A nanobody against an XRE family transcriptional regulator

The binder covers a largely helical surface of an XRE family transcriptional regulator, where a helix from early in the chain lies beside a later helical stretch and the loop that follows it. Hydrophobic side chains sit there among charged ones. The binder is a 118-residue nanobody, and both chains are numbered sequentially, without an antibody scheme.

Target sequence: MNSKKLTAEELTEKQEKVKAWLHILDKIYGVKMNVFSKAIGIHNQNLHNFRKGKRGLTEEKTILLEKVIVLKYGRLLMLEDREYESISK

Starting nanobody: QVQLQESGGGLVQAGGSLRLSCAASAAIFNNYIMGWYRQAPGKERAAAAAADNEGFTVAADSVKGRFTISRDNAKNTVYLQMNSLKPEDTAVYYCAAKDPYSIGYQYWGQGTQVTVSS

This is the structural model for those sequences.
């Protein structure tokens, strides 16, 4: 992925998108969230708190999480067309 | 700016075949997931098939084994081969494109009518 730093706004947008992906994978497809915490090297509780809006992730971990989601489940999600705002809230 | 244009729709008898085409601007074709959606009268738009930029494809359960999506990178065109058509396949078919990192499809064609008579 690109090594350039994101603005705070860009990071927030990416984090909201990633949370929406995780919600779809969890609630619709039954994917266990520990797959992602293990893949990006954080504790399960930190991922849980990120998903609940109680903490952030670093830019590095956010980008890695996005890559892991696309790599492992991007093809599963190819027919998904829901707006992430309707799912994440 | 970004343009998707479907063609190849028409009237076909049940059991018949039809091939839809979608020309895409080069700006999006090589990096985007390309999809076919359809909307029957009075129903919500539903996915039919999609292909990623590496040639991996998926199809909705309702059309698996009958519909095949393919891409021709040299022509910036995606196709939907529809075989063993049924009256319930009657719909407006839309070509769509999304960035792989997006949840939903951002670009949509105007649609092409497919009508399957019994």
């Amino acid at each position: 992925m690109n090594s350039k730093k994101l603005t705070a706004e860009e990071l927030t947008e990416k984090q909201e998108k990633v949370k929406a992906w995780l919600h779809i994978l969890d609630k619709i497809y039954g994917v266990k969230m520990n797959v992602f915490s293990k893949a990006i090297g954080i504790h399960n509780q930190n991922l849980h708190n990120f998903r609940k809006g109680k903490r952030g992730l670093t830019e590095e971990k956010t980008i890695l999480l996005e890559k892991v989601i696309v790599l492992k489940y991007g093809r599963l999600l190819m027919l998904e067309d829901r707006e992430y705002e309707s799912i994440s809230k | 700016q970004v343009q998707l244009q479907e063609s190849g729709g028409g009237l076909v008898q049940a059991g018949g075949s039809l091939r839809l085409s979608c020309a895409a601007s080069a700006a999006i074709f090589n990096n985007y997931i390309m999809g076919w959606y359809r909307q029957a009268p009075g129903k919500e738009r539903a996915a039919a098939a999609a292909a990623d930029n590496e040639g991996f494809t998926v199809a909705a359960d309702s059309v698996k084994g009958r519909f095949t999506i393919s891409r021709d990178n040299a022509k910036n065109t995606v196709y939907l081969q529809m075989n063993s058509l049924k009256p319930e396949d009657t719909a407006v078919y839309y070509c769509a494109a999304k960035d792989p990192y997006s949840i939903g499809y951002q670009y949509w064609g105007q649609g092409t009518q497919v009508t399957v008579s019994s």

All structures and outcomes here are computed, and none has been checked by experiment.

In the starting model, binder I33, A50, F56 and V58 gather around target M78, while binder D52 and E54 form salt bridges with target R75. Binder Y37, K98 and Y105 hydrogen bond to the target backbone from L77 to E80. This is the first working design, and each new design is made from, and compared with, the best one so far.

Does E54D bring about stronger binding than that of the working design?

Prediction: No, binding is about the same. This CDR2 residue pairs with target R75 as either glutamate or aspartate, so the shorter acid seems to reach well enough. The mutation is not carried forward.

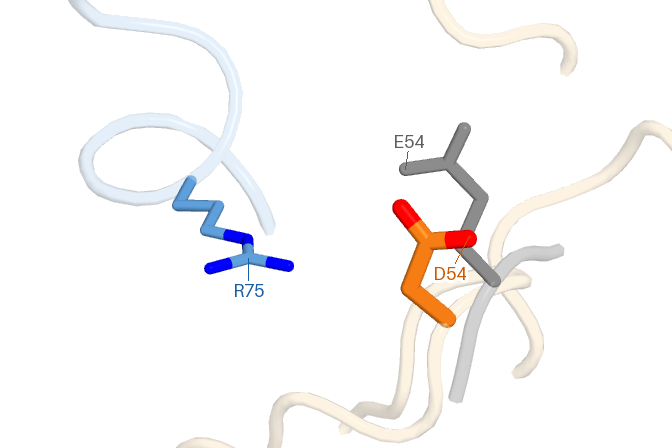
E54D beside target R75, with the old side chain gray, the new one orange and the target blue. These views use one predicted model apiece and draw its polar contacts as dashes; only those that persist from model to model count as bonds in the text.

With E54W/K98L/I103M, would the binder hold the target more firmly?

Prediction: No, less firmly. Tryptophan cannot keep the salt bridge to target R75, leucine lacks the amine that bonds to the backbone of target L77 and E80, and methionine reshapes a hydrophobic contact. The new complex cannot be modelled reliably, and no single mutation can be blamed.

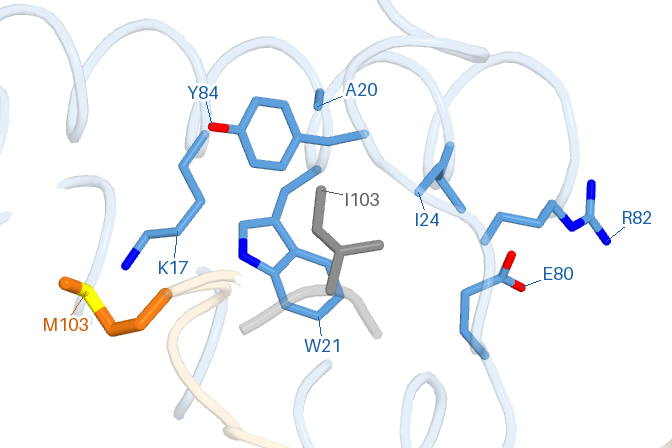
I103M laid onto the earlier pose, near target A20, W21 and Y84.

Is the K98N design going to bind the target worse?

Prediction: Yes, worse. Binder K98 extends from CDR3 to the backbone of target L77 and E80. Asparagine can also donate hydrogen bonds, but it is shorter and uncharged. Lysine's reach or charge probably matters, although this design's placement is uncertain.

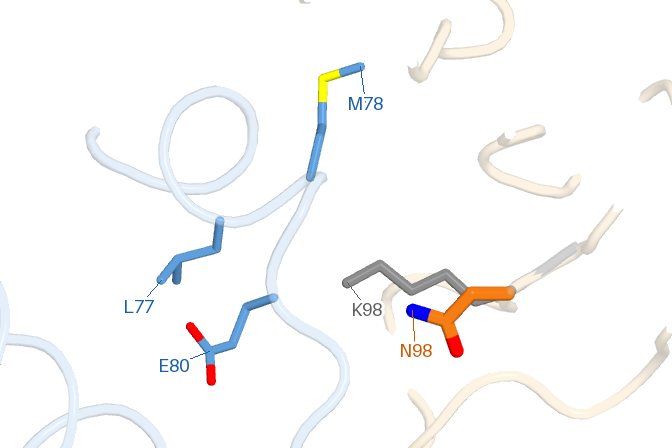
K98N laid onto the earlier pose, with target L77, M78 and E80.

What is the call on I33A/F56L/I103F: keep, cut or indifferent?

Prediction: Cut; binding worsens. Two side chains around target M78 shrink, in CDR1 and CDR2, while the CDR3 residue against target A20, W21 and Y84 grows. Either lost packing or crowding could be responsible, and there is no trustworthy pose to decide between them.

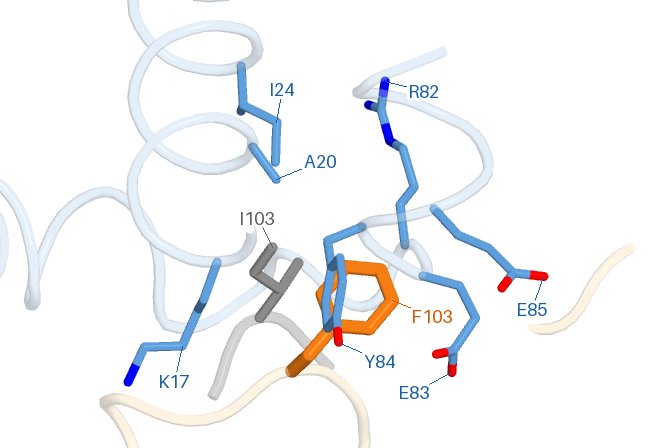
I103F overlaid on the earlier pose, near target A20, I24 and Y84.

Is F56Y/Y101V/Y105R harmful or helpful to the complex?

Prediction: Harmful. CDR3 gives up two tyrosines: Y101, which lies against target E66 and V70, and Y105, which bonds to the backbone of target M78. Those losses are plausible causes, but the new arrangement is unresolved and the three mutations are not tested apart.

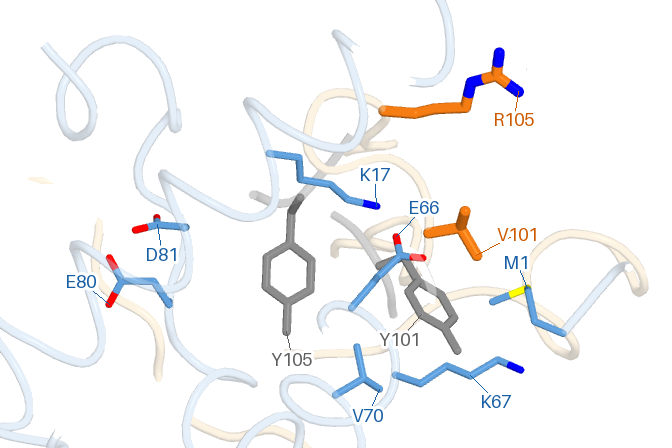
Y101V/Y105R overlaid on the earlier pose, with target E66, V70 and D81.

If I103L/G104A goes into the binder, is the complex more or less stable?

Prediction: More stable, and this becomes the working design. Binder L103 leaves target A20 but stays against W21 and Y84, and its backbone now bonds to that of target R82. Binder A104, like the glycine, only grazes the target, while binder Y105 gains a backbone hydrogen bond to target D81. Together the mutations may align CDR3 better with the target loop.

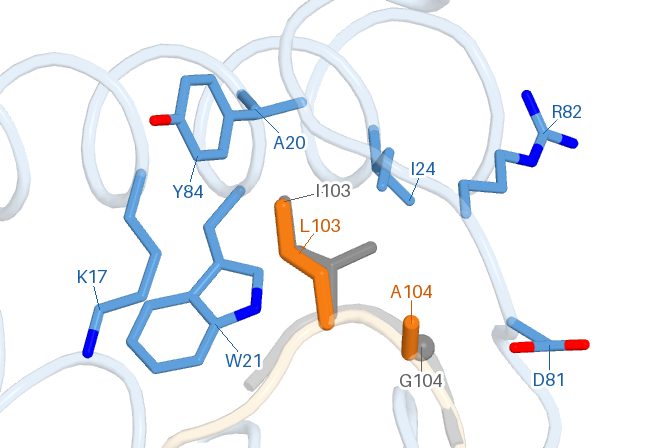
I103L/G104A among target W21, D81, R82 and Y84.

Does P100W strengthen binding over the working design?

Prediction: Yes, stronger binding results, and the mutation is carried forward. The CDR3 proline only brushes target W21 and V70, whereas tryptophan rests against target V70, G74, R75 and M78. Its broad ring probably buries enough surface to outweigh the lost contact between binder L103 and target W21.

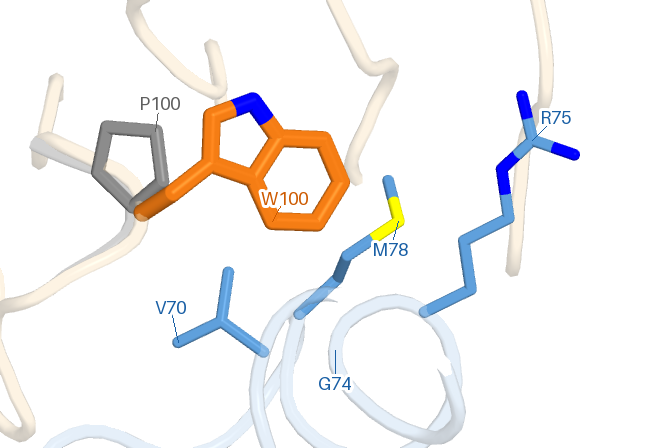
P100W with target V70, G74, R75 and M78.

Given D52Y/W100P/L103I, would the binder grip the target more firmly?

Prediction: No, far less firmly. The design undoes two CDR3 mutations, giving up the tryptophan's packing and changing the side chain against target R82, Y84 and I87. It also removes an acid paired with target R75. No dependable pose emerges, though the preceding design suggests that losing tryptophan contributes.

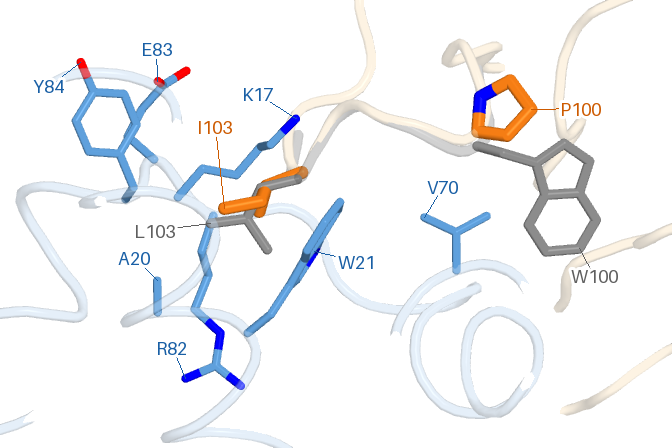
W100P/L103I laid onto the earlier pose, near target W21, V70 and Y84.

Is the S102R design going to bind worse?

Prediction: No, about equally, and it is not adopted. The CDR3 serine skims target W21, and arginine finds no lasting partner. Yet the binder shifts: its D52, E54 and F56 leave target R75, and its D52 and N53 engage target K17, with D52 also near the like charge of target E66. The gains and losses may cancel.

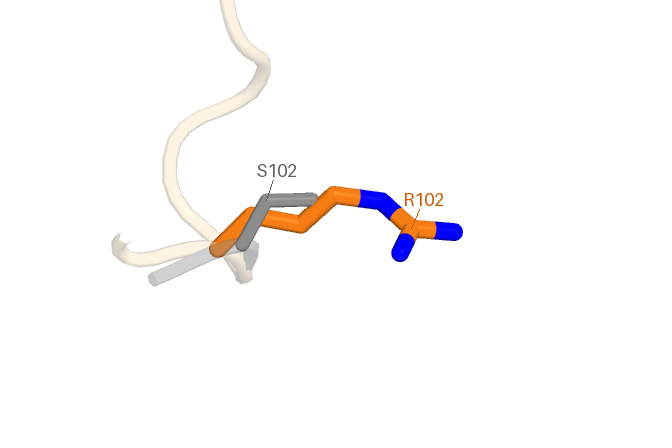
S102R, with the old binder laid onto the new pose and no target residue close enough to draw.

Keep, cut or indifferent: how does A51L/D52E/F56Y fare?

Prediction: Cut; binding worsens greatly. All three CDR2 positions lie near target M78, and binder D52 and F56 also meet target R75. Every side chain grows, so crowding is possible even with the negative charge preserved, but the modelled placement is too uncertain to show it.

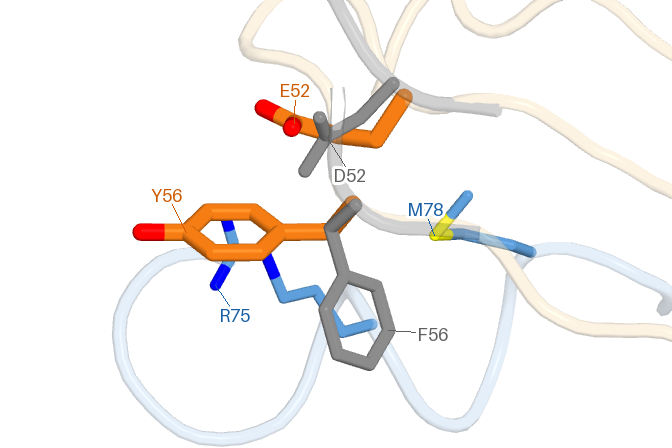
D52E/F56Y overlaid on the earlier pose, beside target R75 and M78.

Does W100L help or harm the complex?

Prediction: It is very harmful. Tryptophan's contacts with target V70, G74, R75 and M78 give way to a glancing touch on target W21 and V70, much as with proline. Binder L103 regains target W21, without making up the loss. Hydrophobicity alone seems insufficient here without the large ring.

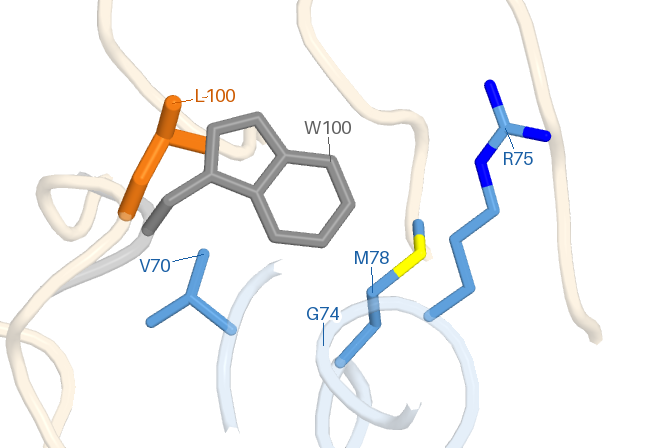
W100L with target V70, G74, R75 and M78.

With N53D/E54D/Y101R in the binder, is the complex more or less stable?

Prediction: More stable, and all three mutations join the working design. The binder repositions, its D52 and residue 54 trading target R75 for lysines. Binder D52, D54 and the previously unengaged residue 53 all form salt bridges with target K17, and D54 also reaches target K14. Binder D52 gains contact with target W21.

There are apparent costs. Binder D52 and D54 approach the negative target E66, binder F56 leaves target R75 and M78, and binder R101 only brushes target A20 and I24, where tyrosine met K17, E66 and V70. The new charge pairs probably outweigh these, but no mutation can be credited alone.

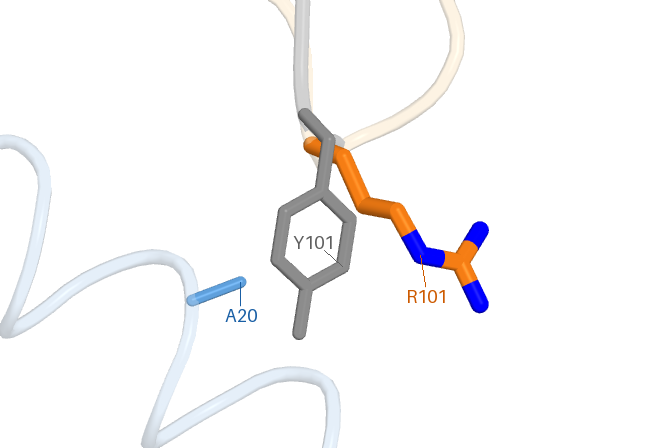
Y101R near target A20, with the old binder laid onto the new pose.

Does D54E/F56L give stronger binding than the working design?

Prediction: No, binding weakens sharply. The longer acid keeps target K14 but loses K17, and remains near target E66. Leucine retains the phenylalanine's contacts with target E66 and V70 but not K67, and binder D52 loses target W21. In this pose CDR2 appears sensitive to side-chain shape even at unchanged charge.

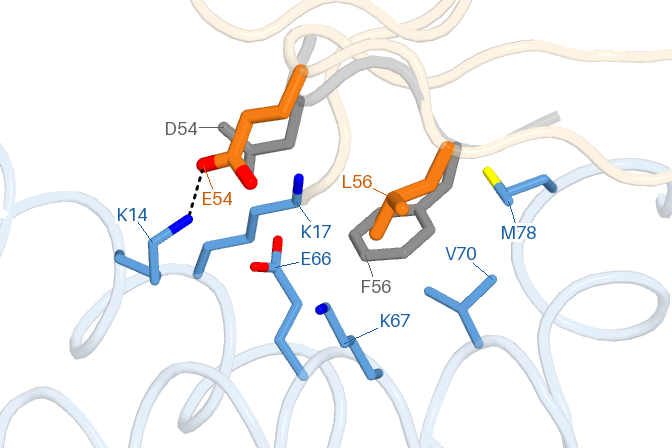
D54E/F56L among target K14, K17, E66, K67 and V70.

Would D52Y alone make the binder hold on more firmly?

Prediction: No, far less firmly. Binder D52 sits against target W21 and M78 while pairing with target K17. Tyrosine removes the charge and adds bulk, either of which could explain the result, though the variant cannot be placed with confidence.

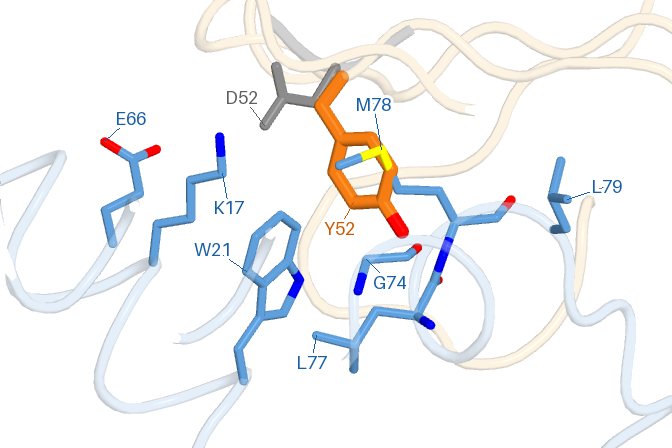
D52Y laid onto the earlier pose, near target K17, W21 and M78.

Will the Q106I design bind the target worse?

Prediction: Yes, much worse. This CDR3 glutamine has no persistent target contact, and isoleucine only grazes target R82, so direct contacts do not explain it. The effect may be indirect: binder L103 loses target I28 and its backbone bond to target R82, and binder D52 loses target W21.

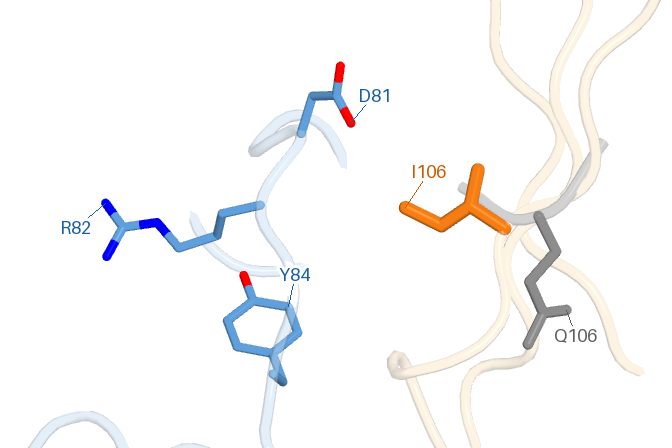
Q106I with target D81, R82 and Y84.

What is the verdict on I33V/D52F: keep, cut or indifferent?

Prediction: Cut; binding is far worse. Valine trims a side chain touching target M78, and phenylalanine cannot form the salt bridge to target K17. The pose is unreliable, but the result echoes D52Y and fits a preference for a small acid at binder position 52.

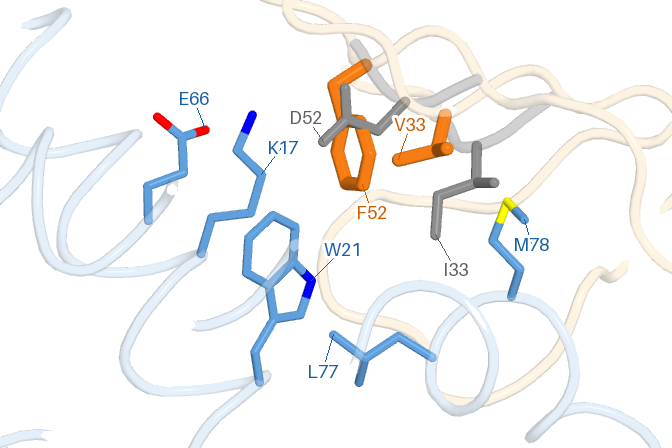
I33V/D52F near target K17, W21 and M78.

Is D54S/F56Y/S102R harmful or helpful to the complex?

Prediction: Helpful, and it becomes the working design. Binder S54 replaces salt bridges with hydrogen bonds to target K14, K17 and E66, plausibly keeping the lysines engaged while easing repulsion from E66. Binder Y56 preserves the ring's contacts with target E66, K67 and V70, and binder position 102 still lacks a regular partner. Binder D53 moves against target K17 and near E66, while binder L103 trades packing with target R82 for Y29. The credit belongs to the set.

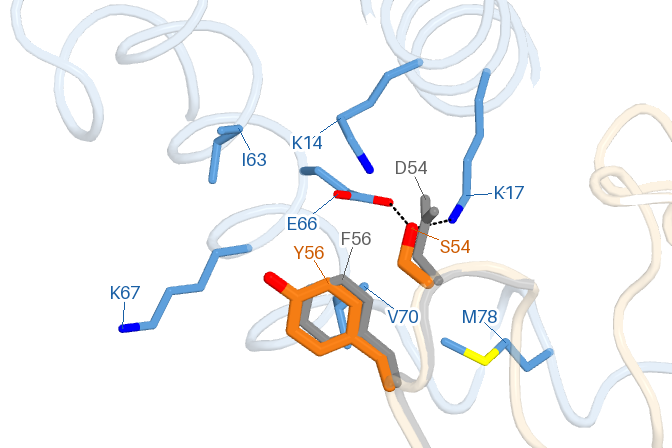
D54S/F56Y among target K14, K17, E66, K67 and V70.

If D52Y/L103V is introduced, is the complex more or less stable?

Prediction: Far less stable. Binder Y52 still touches target W21 and M78, but its link to target K17 becomes a hydrogen bond with packing, and binder D53 loses its own salt bridge there. The shorter binder V103 meets target I24 and R82 but loses Y29 and Y84. Weaker charge pairing and reduced burial may both contribute.

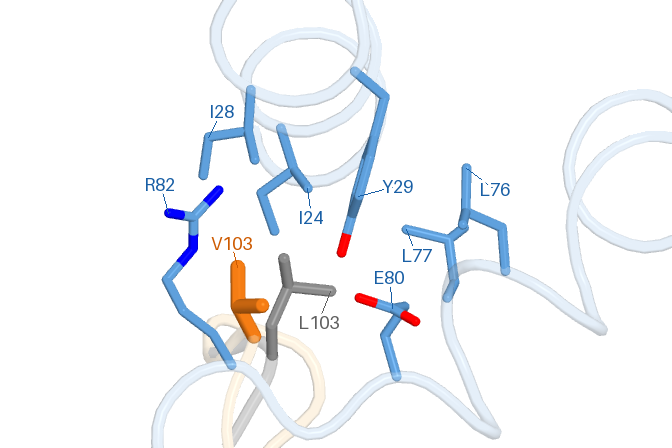
L103V with target I24, I28, Y29 and R82.

The best design overall carries N53D/E54S/F56Y/P100W/Y101R/S102R/I103L/G104A. It is predicted to bind far better than the start, with a confidently modelled interface.

Final nanobody: QVQLQESGGGLVQAGGSLRLSCAASAAIFNNYIMGWYRQAPGKERAAAAAADDSGYTVAADSVKGRFTISRDNAKNTVYLQMNSLKPEDTAVYYCAAKDWRRLAYQYWGQGTQVTVSS

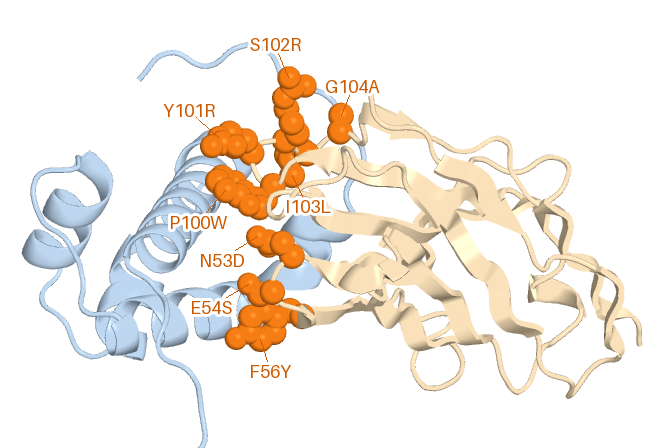
The whole final complex, with the target pale blue, the binder pale orange and side chains that differ from the start as orange spheres.

The predictions favor a binder that surrounds target M78 and L79 with nonpolar side chains, here I33, A47, A50 and V58, and bonds to the neighboring target backbone through Y37, K98 and Y105. In CDR3 they favor tryptophan at 100, which ends up against target E16, K17, A20 and W21. They also favor leucine at 103, against target I24, Y29 and Y84, paired with alanine at 104 along the target loop.

In CDR2, the favored combination has aspartates at 52 and 53 facing target K17, a small neutral hydrogen-bonding residue at 54 between the target's lysines and E66, and an aromatic ring at 56 against target E66, K67 and V70. The binder's arginines at 101 and 102 show no predicted benefit of their own. The predictions argue against aromatic residues at binder position 52, shorter side chains at 98 or 100, and isoleucine at 106, even though the glutamine there makes no lasting contact with the target.